# Editing a minibinder against OsmC

The target is the archaeal osmotically inducible protein OsmC.

Target sequence: MTQIVEWLHGSKAVTRNRKSQELHIDWDDGPSPVEMLIQSAGACSLADVVIGLKDRVFSKAWVEIEAERHDGTPRYVTSLHFHFYVRGEVPIKLLERLVEKAFEKYCSVTHSLRKDMHLTWESSVIN

Starting binder sequence: NSLRDFLDQLIRLLDAVSPEGRDLLEHMILAIRRIIDSREAGDHANTRENTMQVQYLYDVFKEENPDAEEIQRIFDEIFRQLQ

Modelled complex:
Amino acid sequence: MTQIVEWLHGSKAVTRNRKSQELHIDWDDGPSPVEMLIQSAGACSLADVVIGLKDRVFSKAWVEIEAERHDGTPRYVTSLHFHFYVRGEVPIKLLERLVEKAFEKYCSVTHSLRKDMHLTWESSVIN
Amino acid sequence: NSLRDFLDQLIRLLDAVSPEGRDLLEHMILAIRRIIDSREAGDHANTRENTMQVQYLYDVFKEENPDAEEIQRIFDEIFRQLQ
Repeated sequence: MTQIVEWLHGSKAVTRNRKSQELHIDWDDGPSPVEMLIQSAGACSLADVVIGLKDRVFSKAWVEIEAERHDGTPRYVTSLHFHFYVRGEVPIKLLERLVEKAFEKYCSVTHSLRKDMHLTWESSVIN
Repeated sequence: NSLRDFLDQLIRLLDAVSPEGRDLLEHMILAIRRIIDSREAGDHANTRENTMQVQYLYDVFKEENPDAEEIQRIFDEIFRQLQ
């Protein structure tokens, strides 16, 4: 499937998928491509968790991601630590199992990352 | 055997699992009911999403309830029909 990333001018670009849906990029005044990679890993894994929790009662779900990068060139991502949060009536054991399954099986983005990237995760339920 | 027949069988087996397994099984039953409704409506997007949820919860259920062989057999048939 073809994806398009088209430079417009300066630091600005636009993407298009096969349905002509767009993202607008400014690599000087917006998320960098490396940050977009990290955010994509968060979005994919969070979406899987939210699907697993579909029938539970919660008001908010988010993930905080800490990254480490190589000291040399290129400064590629060497590790990601994901901290999933859910505010609501969700058993912590269920959340932990869903997160584990997302990384083990369901998250396409994290499975597409370098095999040697170190991935860790943890979860919290907040009332 | 239809998906509705399998739901009836699963409902009858709710008391045969631990409280945590019962909780997961109840949510999988809800998702399968939604699959039946979305398939009848021709709603392919919701059918795929609800099928994904059932698969996801079942993977959790199966690892935590390895002794629930009758329930696992029923789910094998359900997933065969959902393919």

All structures here are predicted, and every binding outcome is computed from them rather than measured.

## Asp59Tyr + Glu64Tyr

Can tyrosines replace two acids on the binder's third helix? Asp59 forms a salt bridge with target Lys105, hydrogen bonds to Tyr106 and rests against Lys101, while binder Glu64 pairs with target Arg97.

The candidate is predicted to impair binding severely, and its placement on OsmC is uncertain. Removing two negative charges beside this basic patch is a likely cause, though neither edit is tested alone.

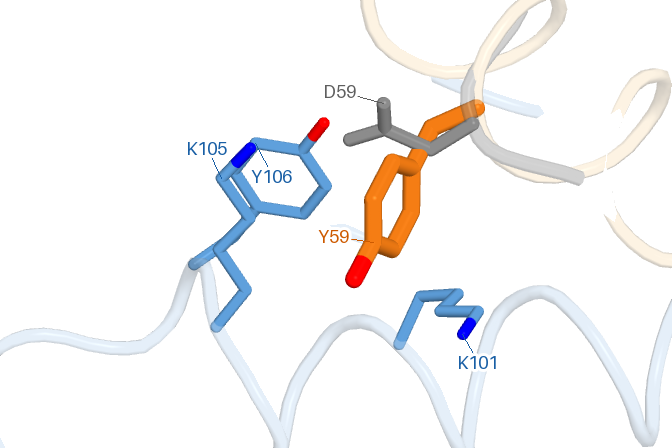
Asp59Tyr beside target Lys101, Lys105 and Tyr106, with the old side chain gray, the new one orange and target residues blue. Here and below, any dashes link polar atoms that lie close in one sampled model; only those that persist from model to model count as bonds in the text.

## Leu57Phe

What if binder Leu57, which only grazes target Gly52 and Leu98, grows into phenylalanine?

This is predicted to destabilize the complex greatly. No reliable bound arrangement emerges, so a poor fit for the rigid ring is only a guess.

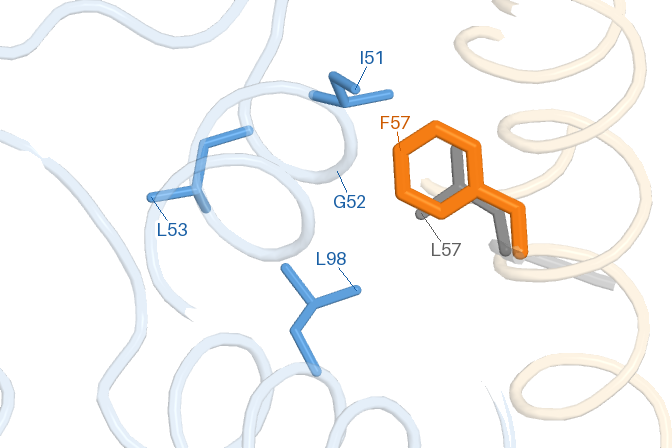
Leu57Phe near target Ile51, Gly52, Leu53 and Leu98.

## Leu24Ala + Leu57Glu

What happens when one binder leucine shrinks and another becomes charged? Leu24, on the second helix, brushes target Leu94, and binder Leu57 lies near target Gly52 and Leu98.

The pair is far inferior by the score and cannot be placed with confidence. Glutamate may be costly in these nonpolar surroundings, and either leucine may support the binder's own fold.

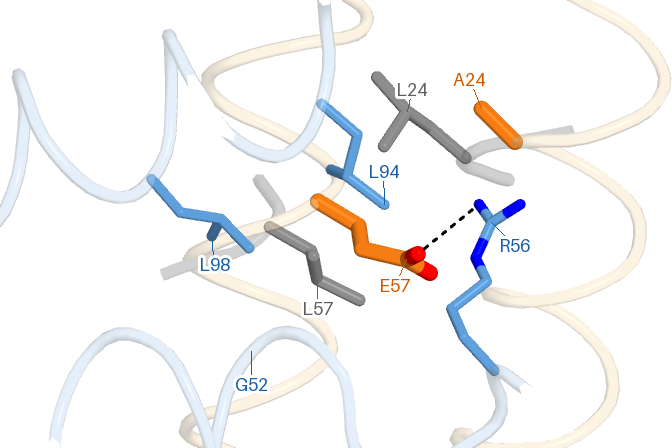
Leu24Ala + Leu57Glu with target Gly52, Arg56, Leu94 and Leu98.

## Asp23Glu + Glu63Arg

How does a longer acid fare alongside a charge reversal? Binder Asp23, on the second helix, pairs with target Arg56. Binder Glu63, on the third, pairs with target Lys101 but also sits near the similarly charged Glu104.

Together the edits are predicted to impair binding. The new geometry is uncertain, but arginine would plausibly turn attraction to Lys101 into repulsion.

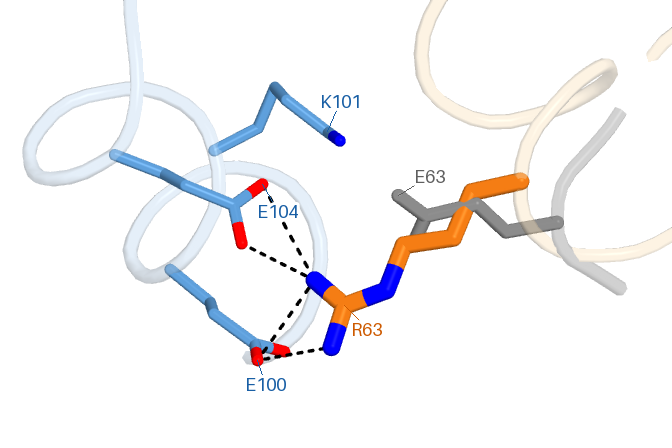
Glu63Arg near target Glu100, Lys101 and Glu104.

## Gln55Met

Does methionine suit the third-helix position of binder Gln55, whose backbone hydrogen bonds to target Tyr106?

The edit is predicted to improve binding greatly, and this candidate replaces the starting design as the running best. Met55 itself only skims Tyr106. Its neighbor, binder Tyr56, trades contacts with target Gly52 and Leu98 for a hydrogen bond to Asp48 and packing against Ile51. Binder Glu49 also reaches Ile51. The benefit may therefore be indirect, arising from how nearby side chains settle.

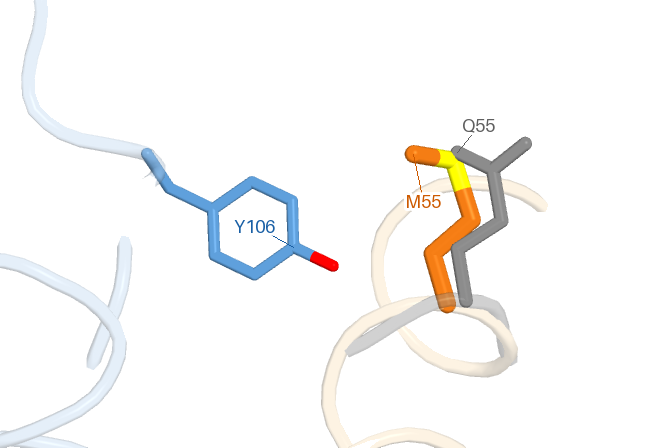
Gln55Met beside target Tyr106.

## Gln53Glu

With Met55 carried forward, can binder Gln53 take a charge? This third-helix residue lies against target Ile51 and Lys54 and hydrogen bonds to Asp55.

The candidate is inferior by the score. Glutamate keeps the packing but loses the hydrogen bond, and its negative charge probably repels Asp55.

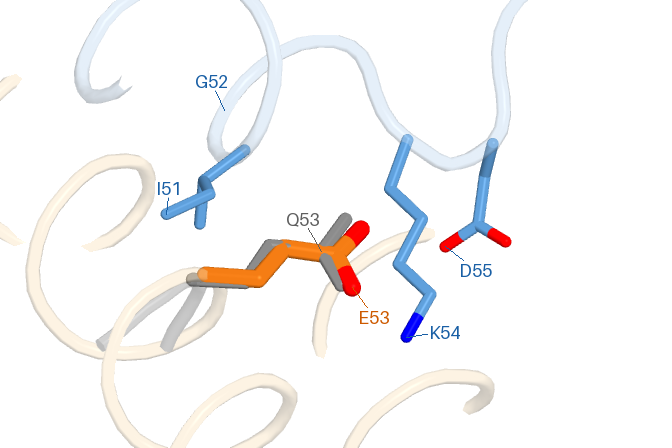
Gln53Glu among target Ile51, Gly52, Lys54 and Asp55.

## Leu24Ala + Glu49Asp

What comes of shortening two binder side chains? Leu24 lightly touches target Arg56 and Leu94. Binder Glu49, on the third helix, leans on target Ile51 and forms a salt bridge with Lys54.

The combination is predicted to destabilize the complex markedly. Ala24 has no consistent target contact, and Asp49 scarcely reaches either partner. Lost reach may explain this, though the two effects cannot be separated.

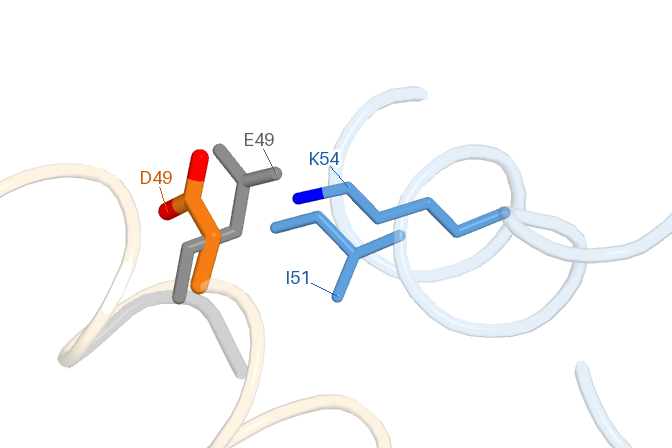
Glu49Asp with target Ile51 and Lys54.

## Glu49Lys

What if binder Glu49, the partner of target Ile51 and Lys54, turns positive?

The reversal is predicted to impair binding. Lys49 hardly meets Ile51, the salt bridge disappears, and binder Asn50 loses its hydrogen bond to Lys54. New packing by binder Arg34 and Gln53 apparently does not compensate.

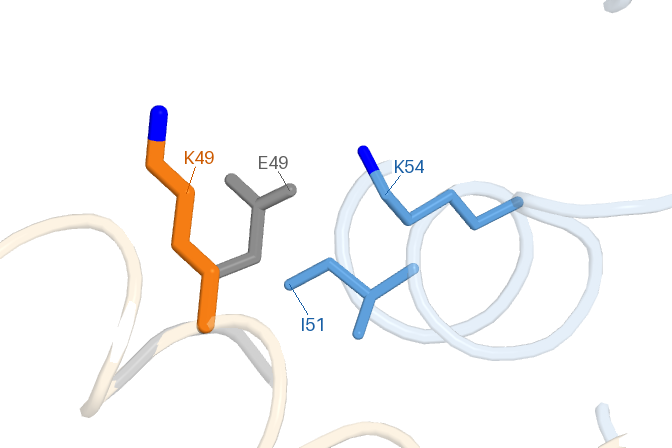
Glu49Lys next to target Ile51 and Lys54.

## Glu49Ala

Would a small, neutral residue serve where binder Glu49 meets target Ile51 and Lys54?

Alanine is inferior to the running best by the score. It makes no salt bridge and only faint contact with Ile51, suggesting that giving up both interactions is costly even without adding a positive charge.

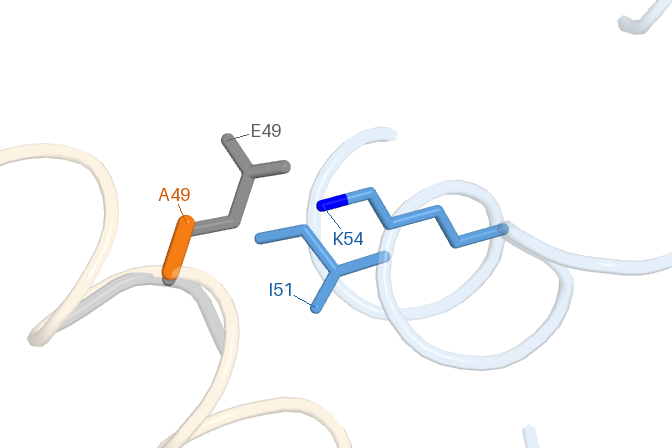
Glu49Ala alongside target Ile51 and Lys54.

## Tyr56Trp

How does a larger ring do in place of binder Tyr56, which hydrogen bonds to target Asp48 and nestles against Ile51 and Tyr106?

Tryptophan is predicted to impair binding sharply, leaving no dependable model of the complex. It lacks tyrosine's hydroxyl and may be too broad for the site.

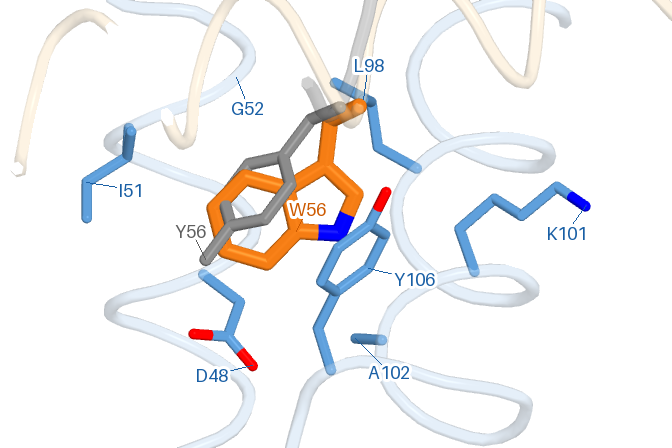
Tyr56Trp amid target residues including Asp48, Ile51 and Tyr106.

## Glu49Leu + Leu57Tyr

What about exchanging an acid for leucine while adding a ring nearby? Binder Glu49 engages target Ile51 and Lys54, while binder Leu57 just reaches target Gly52, Leu94 and Leu98.

By the score, this candidate is far inferior. Leu49 keeps the Ile51 contact without the salt bridge. Tyr57 packs against all three of its neighbors and hydrogen bonds to target Arg56 and the Gly52 backbone, while binder Gln53 leaves Ile51. These contacts do not readily explain so large a drop.

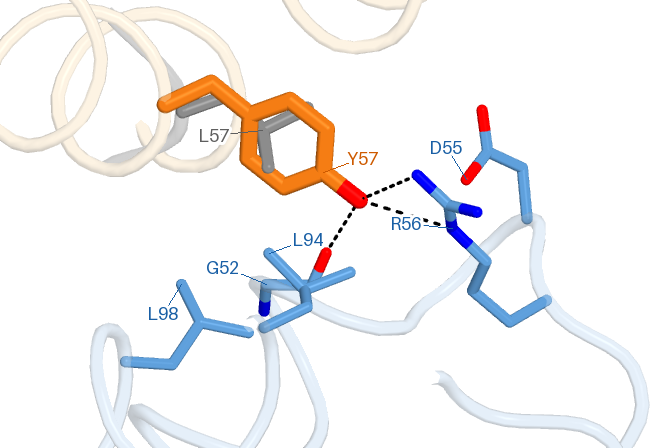
Leu57Tyr with target Gly52, Arg56, Leu94 and Leu98.

## Arg34Phe + Tyr56Phe

Can phenylalanine stand in at two polar contacts? Binder Arg34, on the second helix, pairs with target Asp55 close to the positive Lys54. Binder Tyr56 hydrogen bonds to target Asp48.

The edits are predicted to destabilize the complex substantially. Phe34 only brushes Asp55. Phe56 stays against target Asp48 and Tyr106 but exchanges Ile51 for Leu98, Lys101 and Ala102. Losing the salt bridge, the hydrogen bond or both is the likely cost.

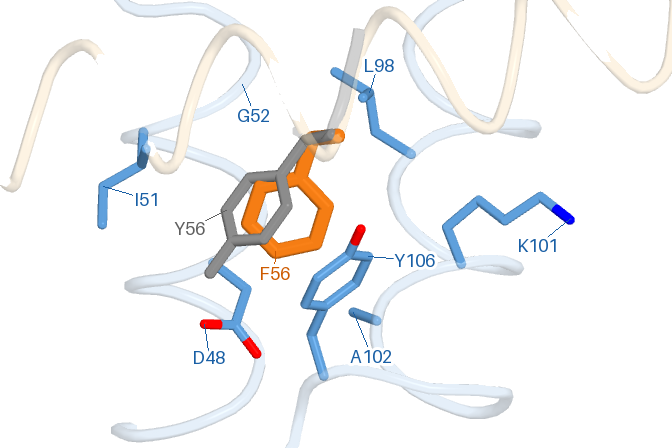
Tyr56Phe with target Asp48, Ile51, Leu98, Lys101, Ala102 and Tyr106.

## Arg34Tyr + Asn50Trp

Do aromatic residues suit the target loop holding Lys54 and Asp55? Binder Arg34 bridges to Asp55, and binder Asn50, on the third helix, hydrogen bonds to Lys54.

This pair is predicted to impair binding heavily. Tyr34 makes no lasting target contact, while Trp50 lies across both loop residues. Packing seems a poor substitute for polar partners on this charged loop.

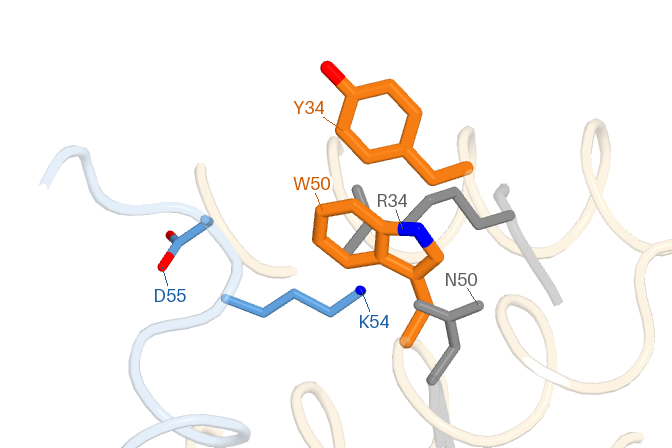
Arg34Tyr + Asn50Trp beside target Lys54 and Asp55.

## Arg34His + Glu49Val

What if smaller residues replace binder Arg34 and Glu49, which form salt bridges with target Asp55 and Lys54, respectively?

The candidate is predicted to stabilize the complex, and both edits join Met55 in the running best. His34 hydrogen bonds to Asp55, although binder Gln53 stops doing so, and Val49 retains packing against target Ile51. Binder His27 gains contact with target Leu53 and a hydrogen bond to the Lys54 backbone, while binder Leu30 meets Asp55.

Histidine may ease repulsion from Lys54 while valine preserves a nonpolar contact, but neither edit can be credited alone.

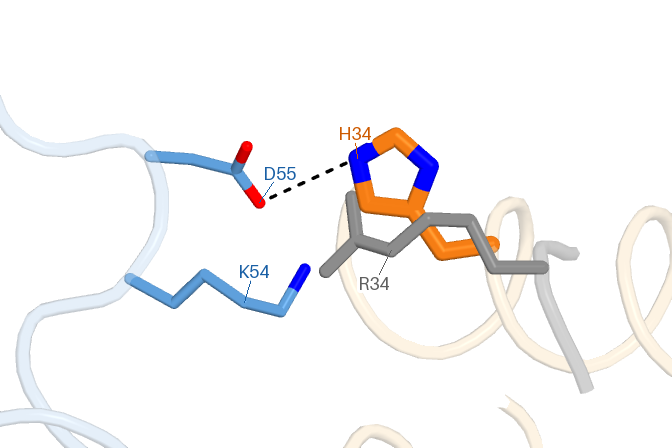
Arg34His near target Lys54 and Asp55.

## Tyr56Ile

In this new background, can isoleucine do the work of binder Tyr56 against target Asp48, Ile51 and Tyr106?

The edit is inferior by the score. Ile56 touches all three but cannot hydrogen bond to Asp48, again suggesting a role for the hydroxyl. The binder's His27 and His34 also lose their hydrogen bonds to target Lys54 and Asp55.

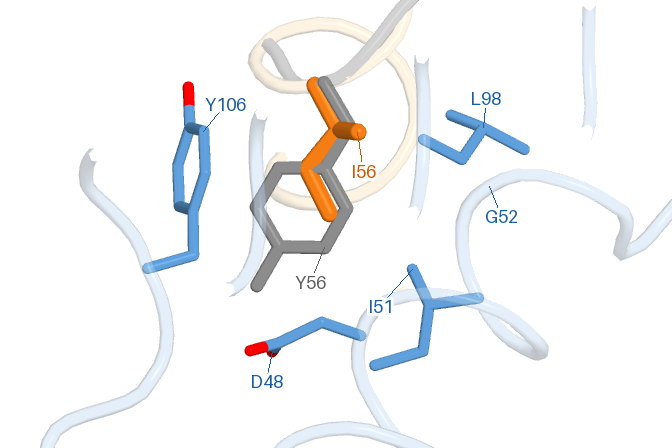
Tyr56Ile with target Asp48, Ile51 and Tyr106.

## His27Trp

How does tryptophan fare in place of binder His27? This second-helix residue touches target Leu53 and hydrogen bonds to Arg56 and the Lys54 backbone.

It is predicted to destabilize the complex greatly. Trp27 keeps most contacts and adds target Leu94, but the hydrogen bond to Arg56 vanishes, and binder Leu30 parts from target Asp55. The larger ring may disturb the fit along the loop.

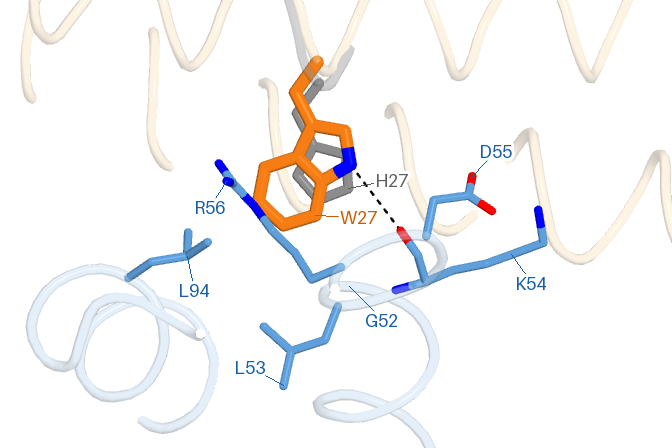
His27Trp among target Leu53, Lys54, Asp55, Arg56 and Leu94.

## What OsmC wants from a binder

The best design overall carries Arg34His + Glu49Val + Gln55Met. It is far superior to the start by the score, and its interface is predicted with confidence.

Final binder sequence: NSLRDFLDQLIRLLDAVSPEGRDLLEHMILAIRHIIDSREAGDHANTRVNTMQVMYLYDVFKEENPDAEEIQRIFDEIFRQLQ

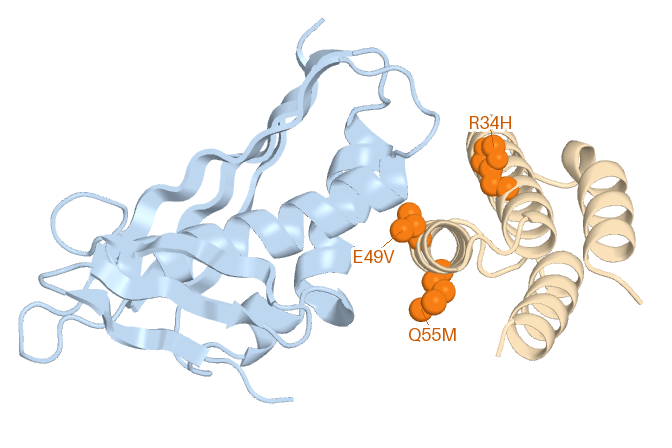
The final complex, with the target pale blue, the binder pale orange and the side chains from Arg34His + Glu49Val + Gln55Met as orange spheres.

The predictions favor polar partners for the target loop from Lys54 to Arg56, supplied by binder Asp23, His27, His34, Asn50 and an uncharged Gln53. Beside that loop, they favor covering target Ile51 with binder Val49, Met52 and Tyr56, whose hydroxyl can also reach target Asp48. Methionine at binder position 55 gives the clearest predicted gain despite little direct contact. Binder Asp59 and Glu63 provide acids for target Lys105 and Lys101.

The predictions disfavor an acid facing target Asp55 from binder position 53, losing both the packing and the salt bridge at position 49, and tryptophan at position 27. Every candidate that replaces binder Tyr56 or Leu57, or introduces phenylalanine, tyrosine or tryptophan, also fares worse, though many carry a second edit. On this surface, matching size and polarity appears to matter more than adding contacts.